# Swapping side chains on a minibinder for a DUF2124 protein

The surface covered by this binder is a largely nonpolar patch of helices, loops and strands, with charged residues around its rim. It belongs to a DUF2124 domain-containing protein from the TACK group, and an 82-residue minibinder lies across it with three helices. Nothing here is measured: all structures and effects on binding are model predictions.

Target sequence: MASRRLICSGKGVVGLTRCFKDLISKLNLSKESKITFFGTPAVCLPFIELLAYAIRDVTNNMVFVPGVSIDMAVKLKPIEGYGYQIGEKADPHNSDVVVLLGGLAMPISKLTVEDIIDVVNKVLKRGGYILGVGFMGIFDQTGWSYRVPFTYILDCYCEVKAEAIQMVGVE

Starting binder: NDDDDEKKKKVIAALLPIRDAMRIVLRKLVKLDEDDDDDEEMEALEAIMKELMSIAIPLEPYLVDNDDDDNDDYFEFLLYGQ

Each variant is made from, and compared with, the best design so far, called the template. Swaps are always in the binder.

## Asp33Glu and Glu34Asp

Problem: Predict the consequence of Asp33Glu and Glu34Asp for target engagement.

Solution: Probably no change, so the template stays. In helix 1, the longer Glu33 still touches target Val14 but loses the salt bridge to target Arg18. The shorter Asp34 drops the hydrogen bond to target Tyr53. These rim contacts appear dispensable.

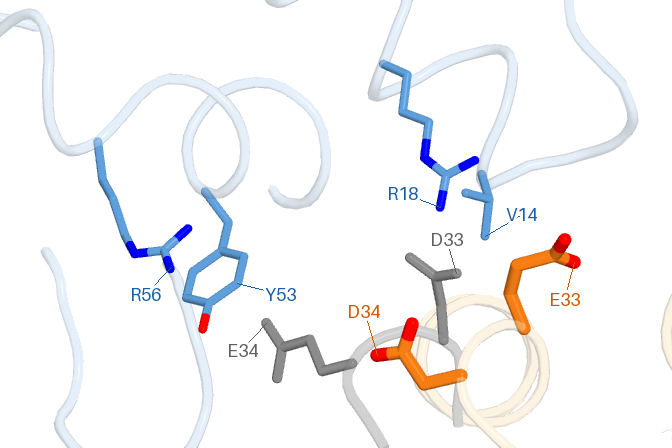
Asp33Glu and Glu34Asp near target Val14, Arg18, Tyr53 and Arg56, with old side chains gray, new ones orange and target residues blue. Throughout, dashed lines are the polar contacts of just the one model drawn; the text follows the consensus of the predictions, so the two can differ.

## Arg19Lys and Leu26Tyr

Problem: How is predicted binding affected by Arg19Lys and Leu26Tyr?

Solution: Very negatively, and the variant is dropped with no reliable placement on the target. In the template's helix 1, Arg19 hydrogen-bonds to the backbone of target Pro41, while Leu26 nestles among target Val13, Pro46, Phe47 and Leu50. Lysine may miss that bond, or tyrosine may crowd the patch.

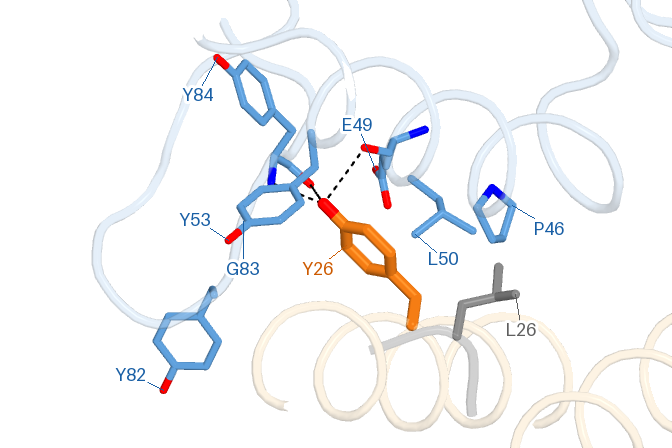
Leu26Tyr beside target Pro46, Glu49, Leu50, Tyr53 and Tyr82.

## Met22Val, Arg23Met and Phe75Leu

Problem: How does the Met22Val, Arg23Met, Phe75Leu variant stack up against the template on predicted binding?

Solution: Far behind, with an uncertain binding position, so it is discarded. In helix 1, Met22 normally covers target Val43, Pro46 and Phe47, and Arg23 pairs with target Glu49. Phe75 in helix 3 lies against target Pro41, Pro66, Gly67 and Ser69. Smaller hydrophobic groups, the lost charge, or both could be responsible.

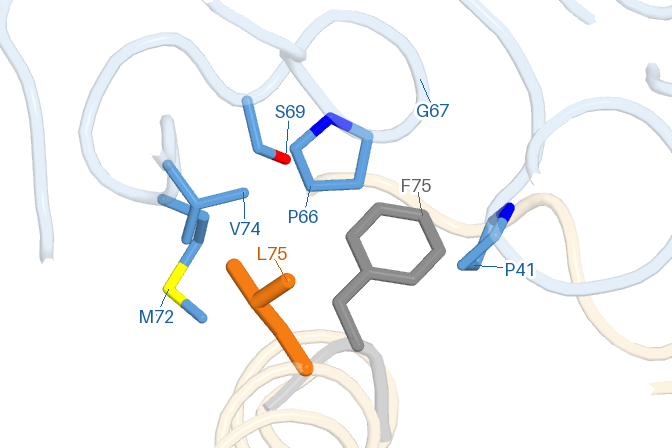
Phe75Leu, overlaid on the template's pose, near target Pro41, Pro66, Gly67 and Ser69.

## Glu34Tyr and Glu60Val

Problem: Are Glu34Tyr and Glu60Val predicted to make this binder stickier?

Solution: No, much less sticky. The model cannot settle on a complex, and the template stands. Glu60 in helix 2 hydrogen-bonds to target Thr40 and the backbone of target Ala42 and Val43, which valine's side chain cannot do. That is the likelier cause, although tyrosine's bulk at 34, by target Tyr53, may contribute.

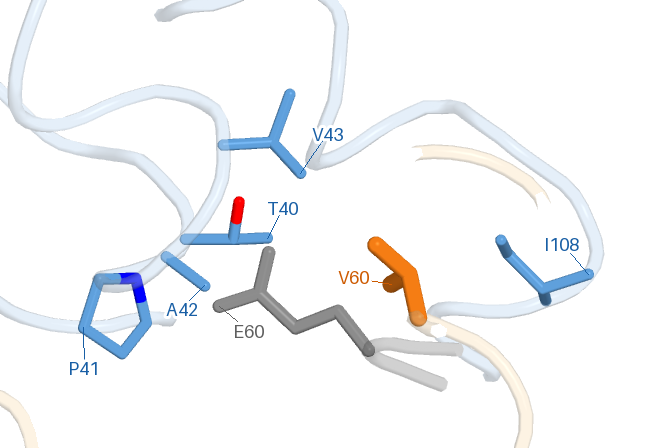
Glu60Val beside target Thr40, Pro41, Ala42 and Val43.

## Leu15Trp, Leu26Ala and Arg27Lys

Problem: Should I expect Leu15Trp, Leu26Ala and Arg27Lys to leave binding intact, or change it?

Solution: Expect a large change for the worse, so none is kept. No dependable arrangement emerges. In the template, these helix 1 residues meet target Ala42, the patch around target Phe47, and target Tyr82, respectively. Alanine at 26 plausibly leaves a cavity, though tryptophan at 15 could also be too large.

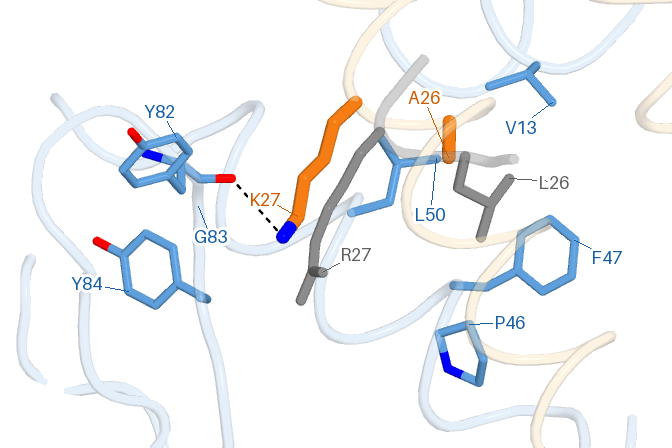
Arg27Lys and Leu26Ala near target Val13, Pro46, Phe47, Leu50 and Tyr82.

## Asn66Gln and Tyr80Trp

Problem: Predict how Asn66Gln and Tyr80Trp affect target engagement.

Solution: Probably no change, and the template remains. Position 66 in helix 2 only grazes the loop around target Lys110, before and after. In helix 3, Trp80 rests on target Val74 and Ile86, where tyrosine made only glancing contact. The added packing brings no evident benefit.

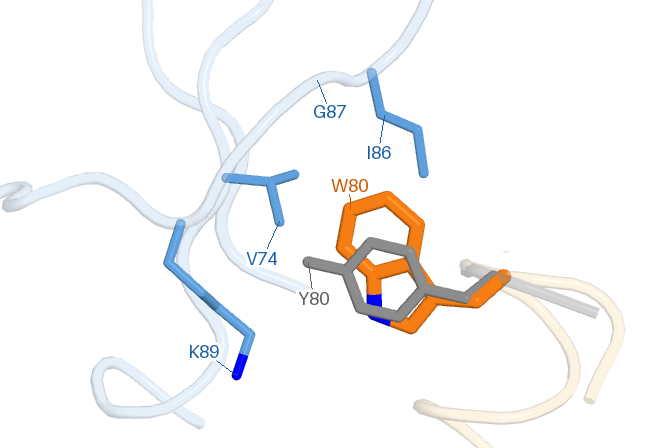
Tyr80Trp near target Val74, Ile86, Gly87 and Lys89.

## Arg19Leu and Arg27Phe

Problem: How do Arg19Leu and Arg27Phe affect modelled binding?

Solution: Negatively, so both are set aside. Leu19 still touches target Ala42 and Pro46 but cannot hydrogen-bond to target Pro41. Phe27 extends its contact from target Tyr82 to target Tyr53, Gly81 and Gly83, while binder Leu15 and Glu34 lose their partners. The new aromatic contact apparently fails to offset these losses.

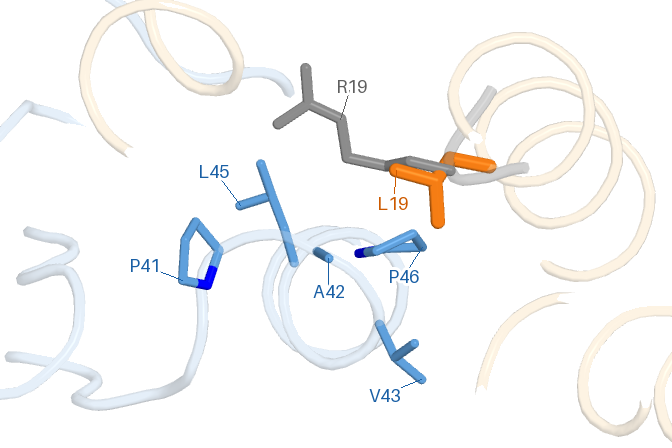
Arg19Leu beside target Pro41, Ala42 and Pro46.

## Asp33Ser and Phe75Tyr

Problem: Where does the Asp33Ser, Phe75Tyr variant stand against the template on predicted binding?

Solution: Roughly level, so it is not adopted. Ser33 stays against target Val14 without the salt bridge to target Arg18, again suggesting that this pair is optional. Tyr75 keeps phenylalanine's contacts, so the site seems to accept an added hydroxyl on the ring.

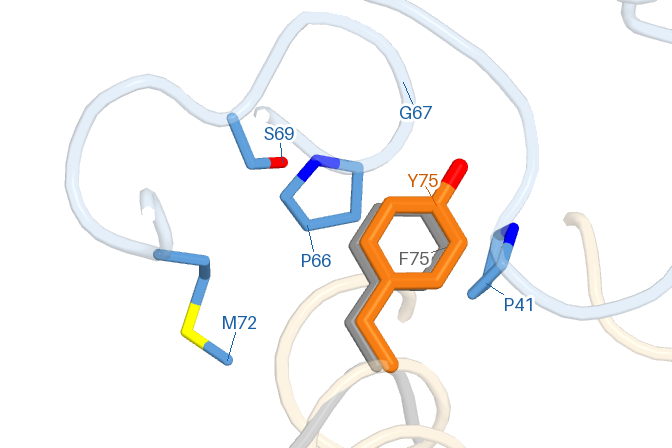
Phe75Tyr near target Pro41, Pro66, Gly67 and Ser69.

## Glu34Gln, Val64Met and Leu78Pro

Problem: Do Glu34Gln, Val64Met and Leu78Pro make the binder stickier in the model?

Solution: No, about equally sticky, and the template stays. Gln34 only brushes target Tyr53, giving up the hydrogen bond. In helix 2, Met64 reaches target Leu111, whereas valine skimmed target Ser109. In helix 3, Pro78 lets go of target Pro41, but binder Tyr74 and Phe77 take up that contact, perhaps compensating.

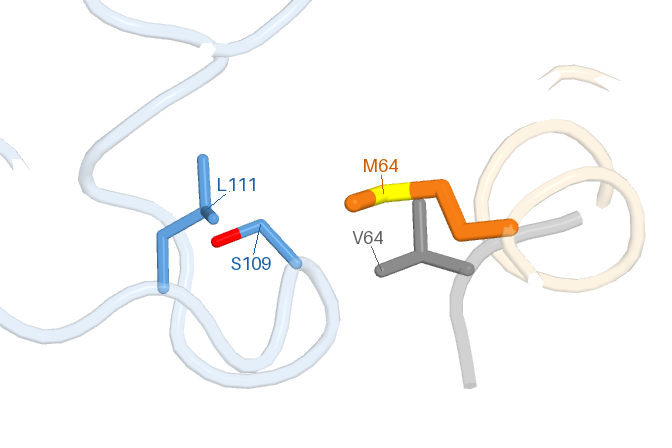
Val64Met near target Ser109 and Leu111.

## Val64Thr and Leu78Phe

Problem: Should I expect Val64Thr and Leu78Phe to preserve binding or alter it?

Solution: Expect it to improve; this variant becomes the template. Phe78 covers target Pro41 and Ala42, where leucine reached only the proline, and Thr64 has no lasting target contact. A broad ring suits this small nonpolar ridge and may explain the gain, though neither swap is tested alone.

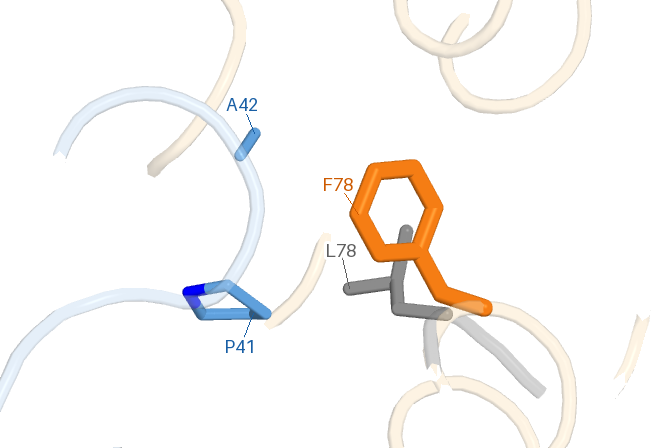
Leu78Phe beside target Pro41 and Ala42.

## Glu60Asp and Leu63Asp

Problem: Predict the consequence of Glu60Asp and Leu63Asp for target engagement.

Solution: Probably much weaker engagement, with no trustworthy docking, so both are dropped. Aspartate at 60 keeps the charge but may be too short to bond with target Thr40, Ala42 and Val43. Leu63 has no consistent target contact, but a charge there could unsettle helix 2.

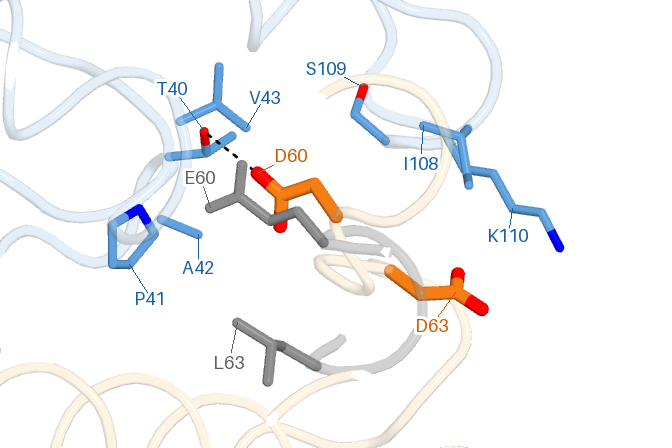
Glu60Asp and Leu63Asp near target Thr40, Ala42, Val43 and Ile108.

## Arg19Ala, Glu43Lys and Asn71Gly

Problem: How is computed binding affected by Arg19Ala, Glu43Lys and Asn71Gly?

Solution: Very negatively, and the template holds. Ala19 loses the bond to target Pro41 and hardly reaches target Ala42 and Pro46. Binder Glu46 also releases target Gly12 and Val13. Positions 43 (helix 2) and 71 (a loop) have no stable target contact either way, making the lost arginine the leading suspect.

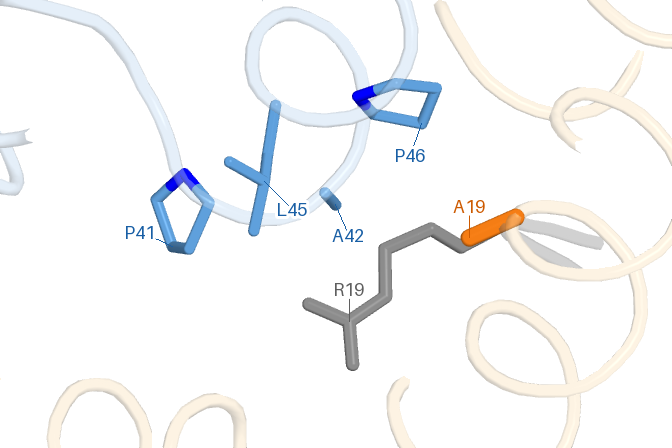
Arg19Ala beside target Pro41, Ala42 and Pro46.

## Met53Ser, Glu76Asp and Leu79Arg

Problem: How does the Met53Ser, Glu76Asp, Leu79Arg variant compare with the template on predicted binding?

Solution: Far behind, so it is discarded. In helix 2, Met53 lies on target Phe47 and Phe135, whereas serine merely grazes the former. In helix 3, Asp76 loses target Met72, and Arg79 abandons target Pro66 and Ile86. Putting polar groups at two hydrophobic sites likely accounts for much of the drop.

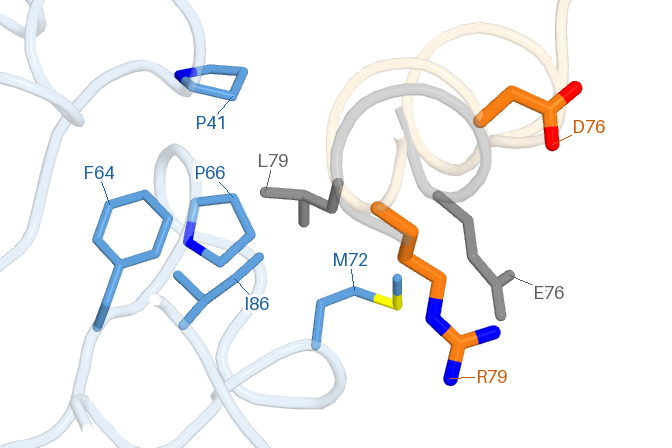
Leu79Arg and Glu76Asp near target Phe64, Pro66, Met72 and Ile86.

## Arg23Leu and Pro61Lys

Problem: Are Arg23Leu and Pro61Lys expected to make this binder stickier?

Solution: No, much less sticky, and neither is kept. Leu23 touches target Glu49 but cannot form arginine's salt bridge, and it loses target Pro46. In helix 2, Lys61 meets target Ile108 as proline does. Leaving the target's carboxylate beside a greasy side chain is a plausible cause, though the lysine may share the blame.

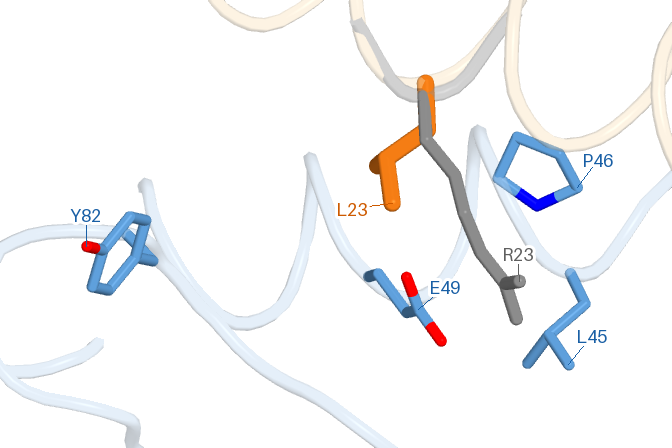
Arg23Leu near target Leu45, Pro46, Glu49 and Tyr82.

## Asp36Gly, Glu43Lys and Pro61Gln

Problem: Should I expect Asp36Gly, Glu43Lys and Pro61Gln to leave binding intact, or change it?

Solution: Expect a change for the better; all three enter the template. Loop position 36 and position 43 make no persistent target contact. Gln61 retains target Ile108, while binder Thr64 and Asp65 gain contact with target Ser109 and Ile108. Removing proline may relax helix 2, but the contacts do not clearly explain the gain.

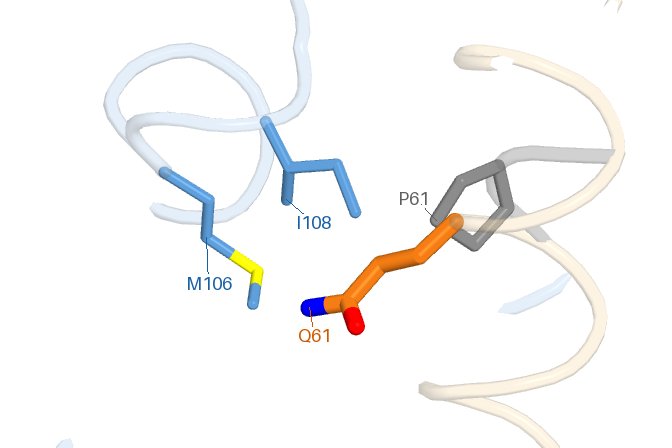
Pro61Gln beside target Met106 and Ile108.

## Ala47Val and Asp72Arg

Problem: Predict what Ala47Val and Asp72Arg do to target engagement.

Solution: Probably stronger engagement, and both are kept. In helix 3, Arg72 trades aspartate's hydrogen bond to target Ser69 for a salt bridge with target Asp71, still touching target Met72. Replacing a like charge with an opposite one is the likely benefit. Position 47 in helix 2 has no regular target contact, but an indirect contribution remains possible.

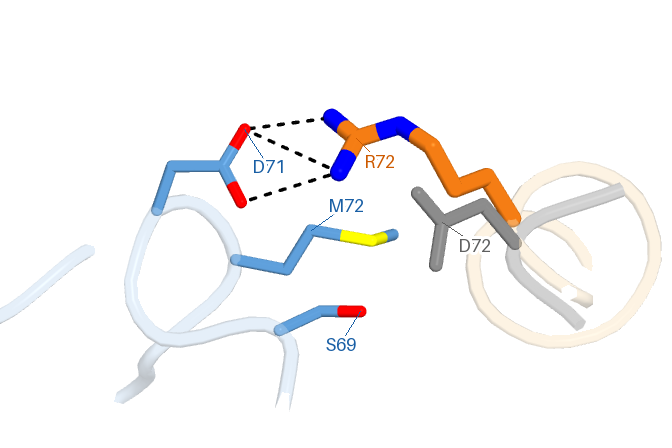
Asp72Arg near target Ser69, Asp71 and Met72.

## The resulting design

The best design carries Asp36Gly, Glu43Lys, Ala47Val, Pro61Gln, Val64Thr, Asp72Arg and Leu78Phe. Its predicted binding is far better than the starting binder's, and its interface is modelled with confidence.

Final binder: NDDDDEKKKKVIAALLPIRDAMRIVLRKLVKLDEDGDDDEEMKALEVIMKELMSIAIPLEQYLTDNDDDDNRDYFEFFLYGQ

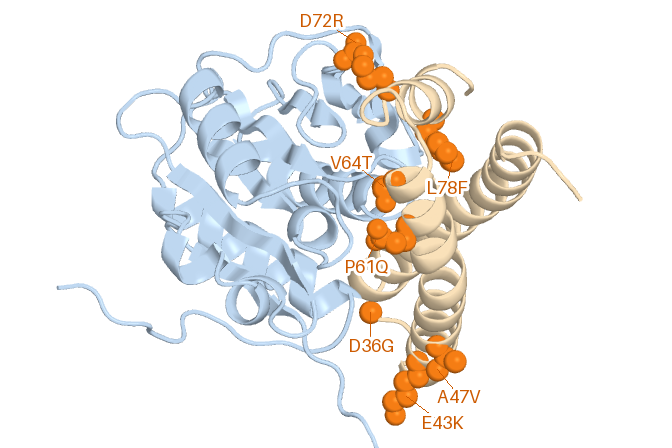
The whole final complex, with the target pale blue, the binder pale orange and side chains that differ from the start as orange spheres.

## What this target wants

Because the swaps come in groups, preferences at single positions are inferences. The predictions favor a hydrophobic center, with binder Met22, Leu26 and Met53 covering the surface around target Pro46 and Phe47. In helix 3, they favor phenylalanine or tyrosine at 75 and phenylalanine at 78 around target Pro41, plus leucine at 79 against target Pro66 and Ile86.

They also favor long, well-placed polar side chains. Binder Arg19 and Glu60 hydrogen-bond to the backbone of the target's Pro41–Val43 stretch, while binder Arg23 and Arg72 pair with target Glu49 and Asp71. Binder positions 33, 34, 64, 66 and 80 appear more forgiving, and glutamine suits 61.

The predictions argue against replacing Arg19, Arg23 or Glu60, resizing Leu26, or putting polar residues at 53 and 79. Even charge-preserving swaps at 19 and 60 appear only in variants with much weaker predicted binding, so reach and shape seem to matter alongside charge.